# Side-chain changes in a minibinder against oxidized purine nucleoside triphosphate hydrolase

The target was oxidized purine nucleoside triphosphate hydrolase from Bacteria candidate phyla.

Target sequence: MRQDTLVFLLKPETEEILLAMKKRGFGEGKFNGVGGKVAPGEAIEAGAVREAHEEIGVEIEPMNLEKVAELQFSFQGKPDWSIHCHTFICRTWKGLPRESDEMAPQWFPISGIPYERMWIDDKYWLPLVLEGWKLDARFHFNPDGSEILSKSIVRIE

Starting binder sequence: RRLPNLILDLDKRDAASIARFMAQAEEIYRELGGSDNPELARLLAWYAERRSRGDEPTPEEIAAAERVWDLVHDLVRRDAERANQ

Co-folded model of the target and the binder:
């Protein structure tokens, strides 16, 4: 199963979350946290740090990553597309987010997260994580990811 | 937090899974008490009155479970927001 990372930067003083619009490929035009595929032999947190730097130019120390969710995604008829996504919140980093070839970052107030412009599962788990939950979730999609065929959320903490 | 082991699981749609989920949803509804969710209360009561069911869920039972999932999710989210204010 493919291992992915997902990181959300939060500014606690202003209650803002960084989302980045994917500029190309699967999910083009959608907002998401920053992240991507963990390379062979790469530790999960190291992949999260690398992807954040590549995509928006920020420097994150692994100790500042807070694991908040384990997400499993699967797609009907596409078993090779299954993903285990390790999801983190980060409140401390160096540098200013900048646009890259892959992502266009934008700050949003937490109260104004554009869920309709995100993957359809995010509205089910992201609000809970932002209230301090840690959770495991599973989402089974139709082949193009436009419908959730089954789902579960389990609170861990 | 009062719900450290909450499970909102409607991964399968067979009759046993739906019954288990609806019983879980009823417990969540009672645990969080005082919430004004007339649609959720109605769906839970409607389902409870169907105690003599066959092995296959009806389309109405599936639709009710899916709607209850969304309503319970919203109830839990609102409760989490209140706890952090």
């Amino acid at each position: 199963m493919r291992q992915d990372t997902l990181v959300f930067l939060l500014k606690p003083e202003t209650e803002e979350i960084l989302l980045a619009m994917k500029k190309r490929g699967f999910g083009e035009g959608k907002f998401n946290g920053v992240g991507g595929k963990v390379a062979p032999g790469e530790a999960i947190e190291a992949g999260a740090v690398r992807e954040a730097h590549e995509e928006i130019g920020v420097e994150i120390e692994p100790m500042n990553l807070e694991k908040v969710a384990e997400l499993q995604f699967s797609f009907q008829g596409k078993p090779d597309w299954s993903i285990h996504c390790h999801t983190f919140i980060c409140r401390t980093w160096k540098g200013l987010p900048r646009e890259s070839d892959e992502m266009a970052p934008q700050w949003f107030p937490i109260s104004g997260i554009p869920y309709e412009r995100m993957w359809i599962d995010d509205k089910y788990w992201l609000p809970l994580v932002l209230e301090g939950w840690k959770l495991d979730a599973r989402f089974h999609f139709n082949p193009d990811g436009s419908e959730i065929l089954s789902k579960s959320i389990v609170r861990i903490e | 937090r009062r719900l450290p082991n909450l499970i909102l699981d409607l991964d399968k749609r067979d009759a046993a899974s739906i019954a288990r989920f609806m019983a879980q949803a009823e417990e969540i509804y009672r645990e969080l008490g005082g919430s004004d969710n007339p649609e959720l209360a109605r769906l839970l009561a409607w389902y409870a009155e169907r105690r003599s069911r066959g092995d296959e869920p009806t389309p109405e039972e599936i639709a009710a479970a899916e709607r209850v999932w969304d309503l319970v999710h919203d109830l839990v989210r609102r409760d989490a927001e209140r706890a952090n204010q």

All structures and outcomes described here were predicted by computation, and none was measured in the laboratory.

## Trial 1

The binder change P4→V gave a much lower predicted affinity than the starting design. P4 lay in the N-terminal loop and only grazed target R155 and I156, yet the variant could not be placed reliably on the target. Valine lacks the ring with which proline restrains the backbone, but such marginal contacts did not explain so large a loss.

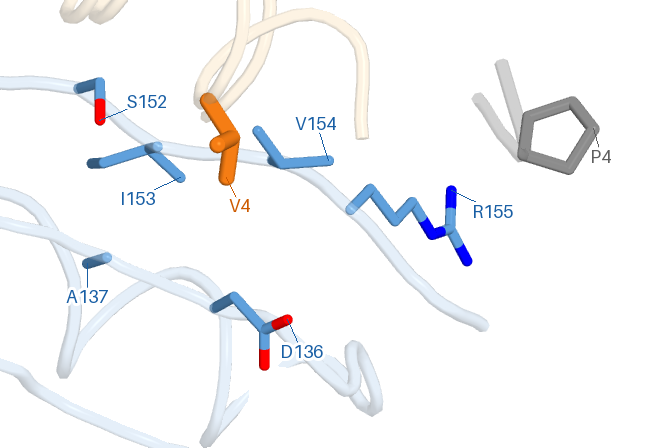
P4→V laid onto the earlier pose near target I153, V154 and R155, with the old side chain in gray, the new one in orange and target residues in blue. Only one of the repeated predictions is pictured each time, with dashes for its possible hydrogen bonds; a bond that most other predictions lack is treated as absent in the text.

## Trial 2

D11→F was predicted to be strongly deleterious. In strand 1 of the binder, D11 had formed a salt bridge with target R138 and a hydrogen bond with target S150. Phenylalanine can make neither, and the variant had no dependable binding mode. A bulky, nonpolar ring probably suited this polar patch poorly.

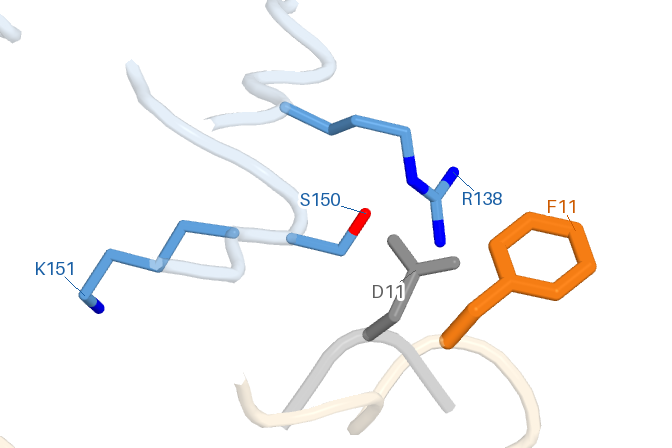
D11→F laid onto the earlier pose beside target R138, S150 and K151.

## Trial 3

Together, R1→H, R13→L and H73→V were far inferior by the score. Binder R1 had no steady contact, while loop residue R13 had hydrogen-bonded to the backbone of target L149. H73, in helix 3, had rested against target Y124 and hydrogen-bonded to its backbone. The variant's position on the target was uncertain. Leucine and valine side chains cannot form hydrogen bonds, a plausible cause, although no change was isolated.

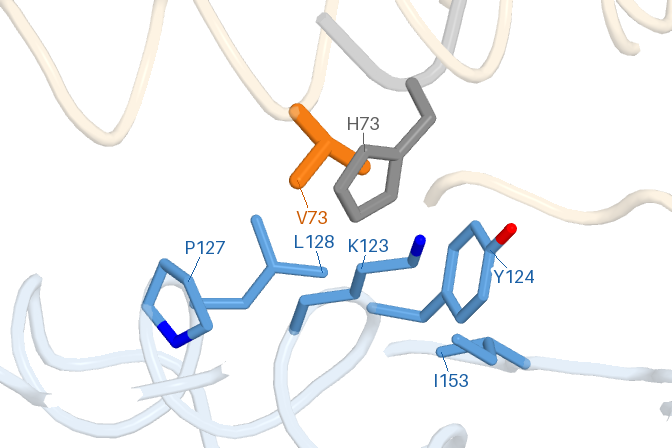
H73→V with target K123, Y124, P127, L128 and I153.

## Trial 4

Predicted affinity fell sharply with P4→E, D70→S and E81→D. Binder P4 had been peripheral, and D70 in helix 3 had only brushed target Y124 and K151. Further along that helix, E81 had lain against target E131, placing like charges together. Aspartate kept that negative charge on a shorter side chain. No reliable complex emerged, and the old contacts did not single out a cause.

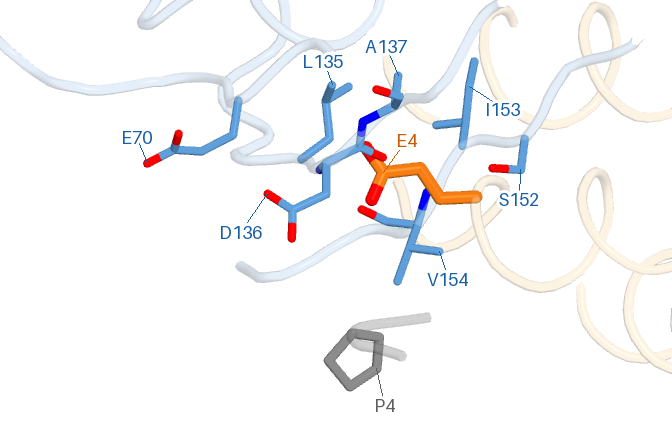
P4→E laid onto the earlier pose near target L135, D136, A137 and V154.

## Trial 5

The combination of L10→W, E56→S and W69→A was predicted to be highly deleterious. Binder L10 had joined strand 1 to target K151 through backbone hydrogen bonding, whereas loop residue E56 had no lasting contact. W69 in helix 3 had nestled against target Y124, K151 and I153. The variant lacked a well-defined placement. Alanine would leave that surface largely uncovered, though the extra bulk at position 10 could also have disturbed the strand.

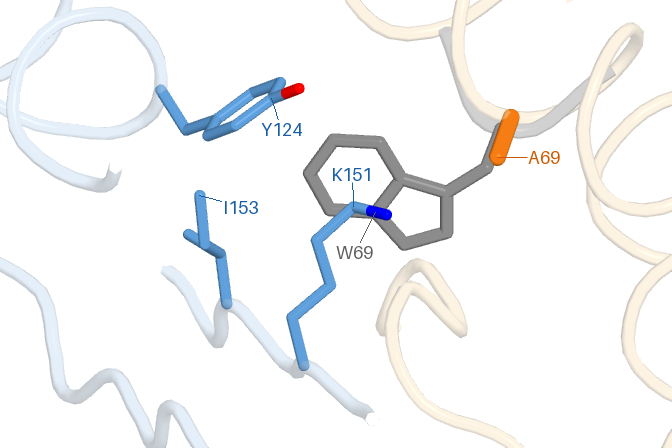
W69→A laid onto the earlier pose against target Y124, K151 and I153.

## Trial 6

A variant carrying R1→E, D11→E and E81→L ranked far below the best design so far by the score. Binder position 1 had no regular partner. Glutamate at position 11 retained the charge that had paired with target R138 but lengthened the side chain, and leucine at position 81 removed the like charge beside target E131. The model nevertheless found no convincing binding mode, so removing that repulsion was insufficient in this combination.

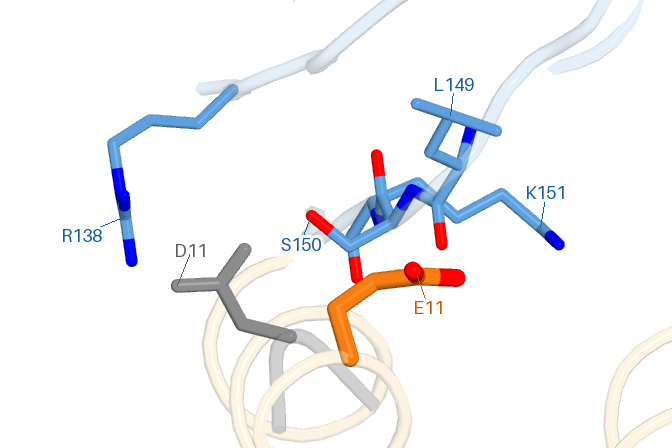
D11→E laid onto the earlier pose near target R138, L149, S150 and K151.

## Trial 7

With L8→M, L10→E and D70→N, predicted affinity was much lower. Binder L8 and L10 had paired through their backbones with target I153 and K151, and D70 had sat at the fringe of the interface. The variant could not be positioned with confidence. Backbone bonds need no particular side chain, so any effect on them was probably indirect, perhaps through poorer support of the strand once the leucines were replaced.

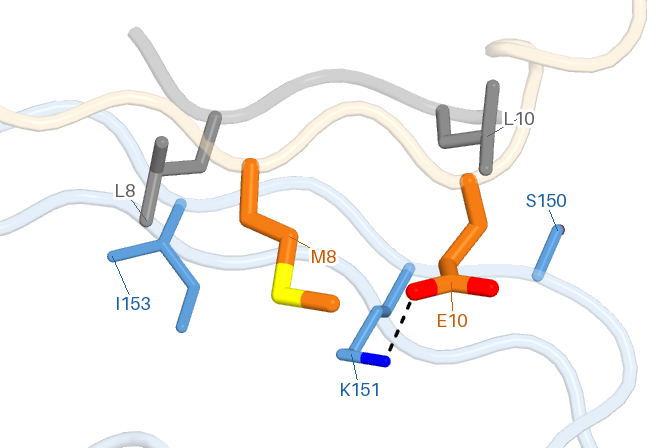
L8→M and L10→E with target S150, K151 and I153.

## Trial 8

On its own, A80→G was predicted to be severely deleterious. The methyl group of binder A80, in helix 3, had fitted against target E131 and W133. Glycine removed that group, and no trustworthy complex was obtained. Both the lost packing and the weak tendency of glycine to form helices may have contributed.

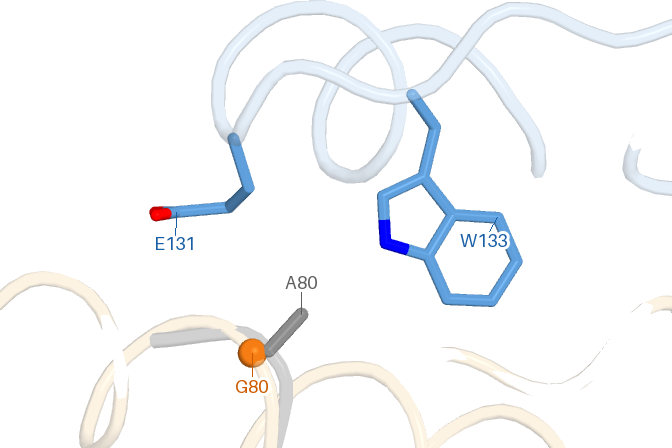
A80→G laid onto the earlier pose beside target E131 and W133.

## Trial 9

L3→V, R13→G and E81→Q produced a design that was greatly inferior by the score. Binder L3, in the N-terminal loop, had only skimmed target R155. Glycine removed the side chain of R13, which had hydrogen-bonded to target L149, and glutamine neutralized the charge facing target E131. The binding mode was unresolved. A more flexible loop at position 13 was one possible cause, but the changes could not be separated.

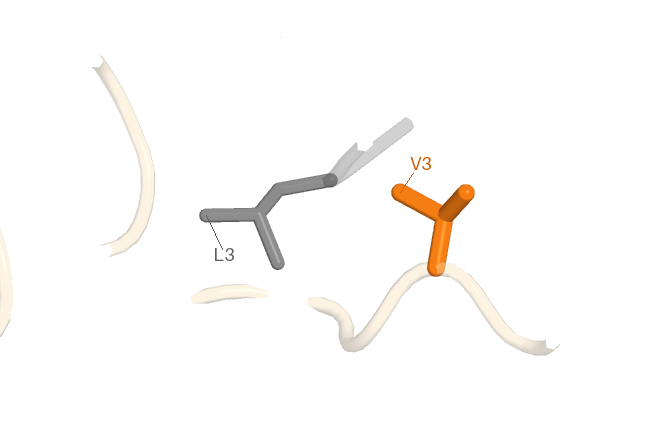
L3→V, with no target residue close enough to be drawn.

## Trial 10

Predicted affinity dropped steeply after L6→K, D11→H and A80→V. Binder loop residue L6 had leaned on target W133 and formed a backbone hydrogen bond with target R155. Lysine brought a charge to this hydrophobic contact, histidine removed the acidic partner of target R138, and valine added branching where A80 had met target E131 and W133. Any of these could have accounted for the lack of a reliable pose. The starting design remained the best design so far.

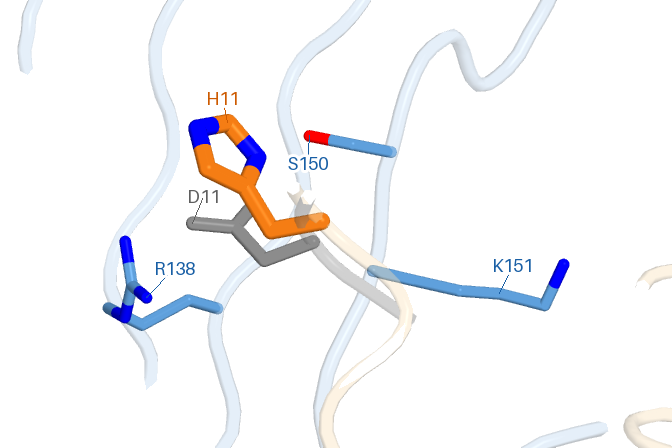
D11→H laid onto the earlier pose near target R138, S150 and K151.

## Trial 11

The single change E81→R gave a much higher predicted affinity and was carried forward. Like the glutamate, binder R81 lay against target E131, but it formed a salt bridge where like charges had faced each other. This reversal was the likely basis of the gain.

Contacts also shifted elsewhere. Binder K12 gained packing and a salt bridge with target E147, and binder D11 now rested against target S150 instead of hydrogen-bonding to it. Binder R13 lost its hydrogen bond to target L149.

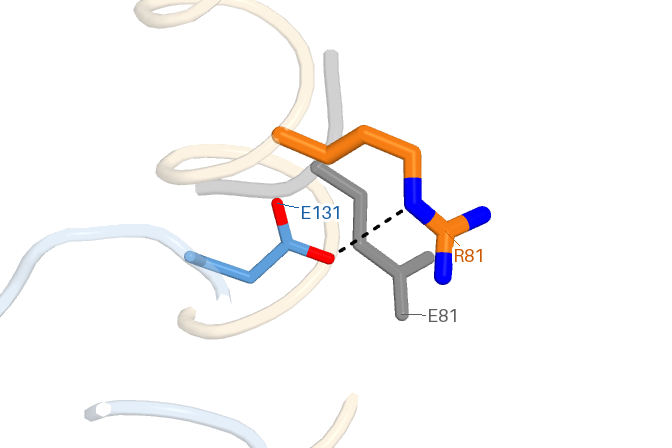
E81→R beside target E131.

## Trial 12

Relative to the best design so far, which now carried R81, the set D11→E, A80→G and R81→T was predicted to be strongly deleterious. Binder D11 had been in contact with target S150, and both A80 and R81 with target E131. Threonine could not keep the salt bridge, and A80→G had already been damaging alone. Both probably contributed to the absence of a credible complex, while the effect of D11→E remained unknown.

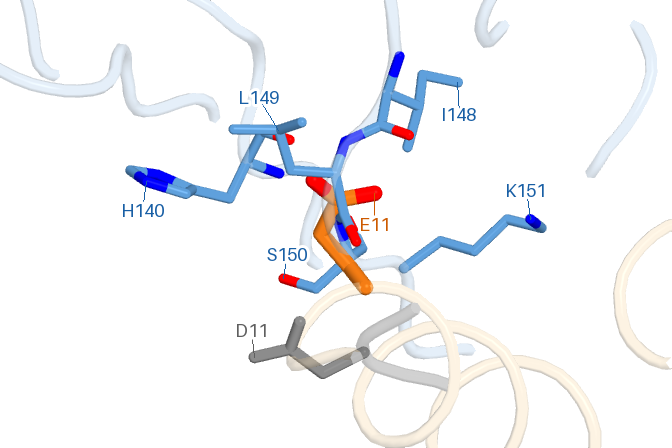
D11→E laid onto the earlier pose near target H140, I148, L149, S150 and K151.

## Trial 13

P4→R, L6→F and R78→E were jointly superior by the score, and all were carried forward. Binder F6 kept the contact with target W133 and the backbone hydrogen bond with target R155, and it also reached target I153. Binder L3 gained a contact with W133 as well. R4, like the proline before it, only grazed R155, and position 78 in helix 3 had no steady contact before or after. Fuller coverage of the hydrophobic patch by the aromatic ring was a plausible explanation, but L6→F was not tested alone.

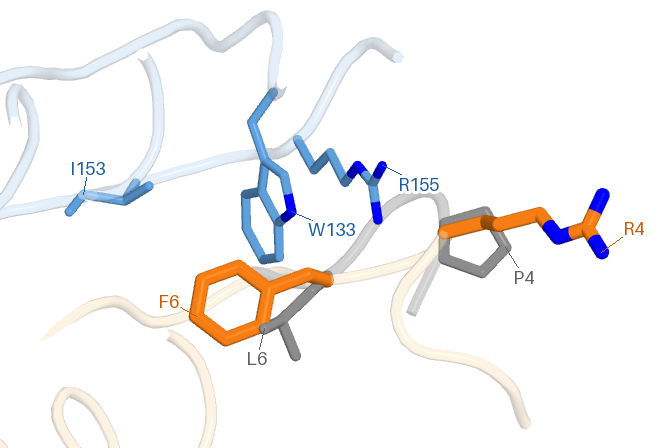
L6→F and P4→R with target W133, I153 and R155.

## Trial 14

D9→E was predicted to be about neutral and was not retained. In strand 1 of the binder, both aspartate and glutamate lay against target S152. The added methylene group preserved the charge and found no new partner, consistent with the similar outcome.

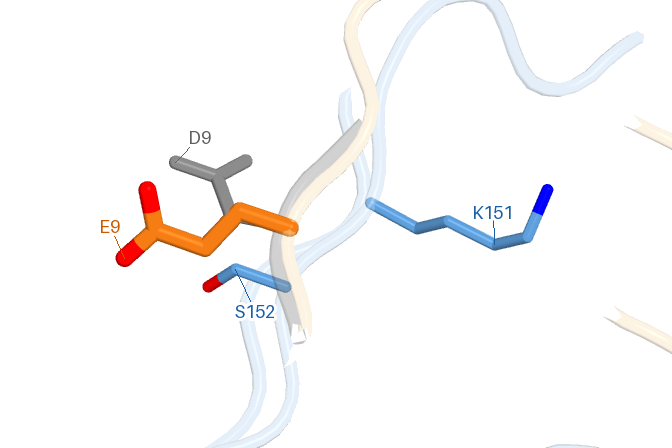
D9→E beside target K151 and S152.

## Trial 15

Reversing the earlier change with R81→E lowered predicted affinity greatly. In the best design so far, binder R81 had lain against target E131, although without a clear salt bridge in that model. With glutamate restored, the binder could no longer be placed reliably. The result mirrored trial 11 and suggested that charge complementarity mattered here even without a well-formed ion pair.

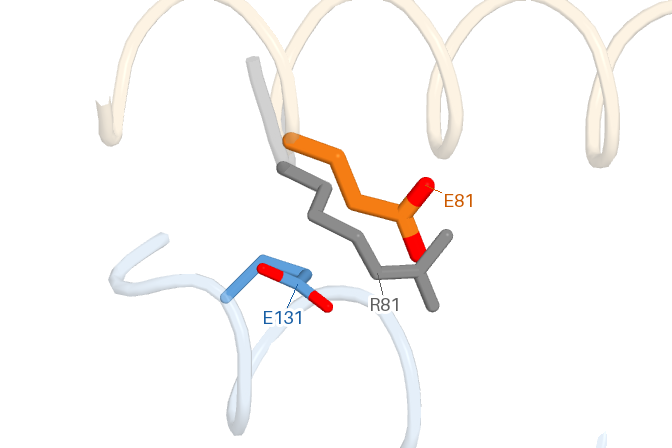
R81→E laid onto the earlier pose beside target E131.

## Final design and target preferences

The best design overall came from trial 13 and carried P4→R, L6→F, R78→E and E81→R. It was far superior to the starting design by the score, and its interface was predicted with confidence.

Final binder sequence: RRLRNFILDLDKRDAASIARFMAQAEEIYRELGGSDNPELARLLAWYAERRSRGDEPTPEEIAAAERVWDLVHDLVREDARRANQ

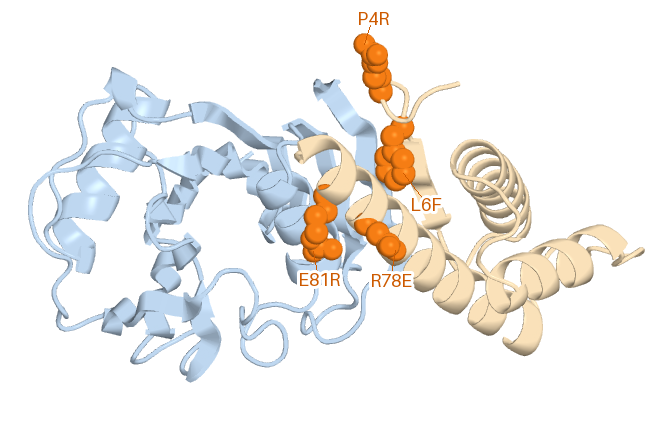
The final complex, with the target in pale blue, the binder in pale orange and the side chains that differ from the start as orange spheres.

The predictions favored a binder that paired a strand with the target and laid a helix alongside. Binder F6, L8, L10 and K12 formed backbone hydrogen bonds with target R155, I153, K151 and L149, respectively, and K12 added a salt bridge with target E147. Binder L3, F6, V76 and A80 covered target W133, while binder W69 covered target Y124, K151 and I153. Binder H73 hydrogen-bonded to the backbone of target K123 and Y124, and binder N84 to target E131.

The clearest predicted preference was for arginine over glutamate at binder position 81, facing target E131. Single changes also favored alanine over glycine at position 80, aspartate over phenylalanine at position 11 and, for unclear reasons, proline over valine at position 4. Position 9 accepted either acidic residue. Evidence from combined changes was weaker, but was consistent with large hydrophobic side chains at positions 6 and 69, leucines at 8 and 10, and a hydrogen-bonding ring at 73. The predictions argued most directly against a negative charge at position 81, glycine at 80 and a bulky nonpolar ring at 11.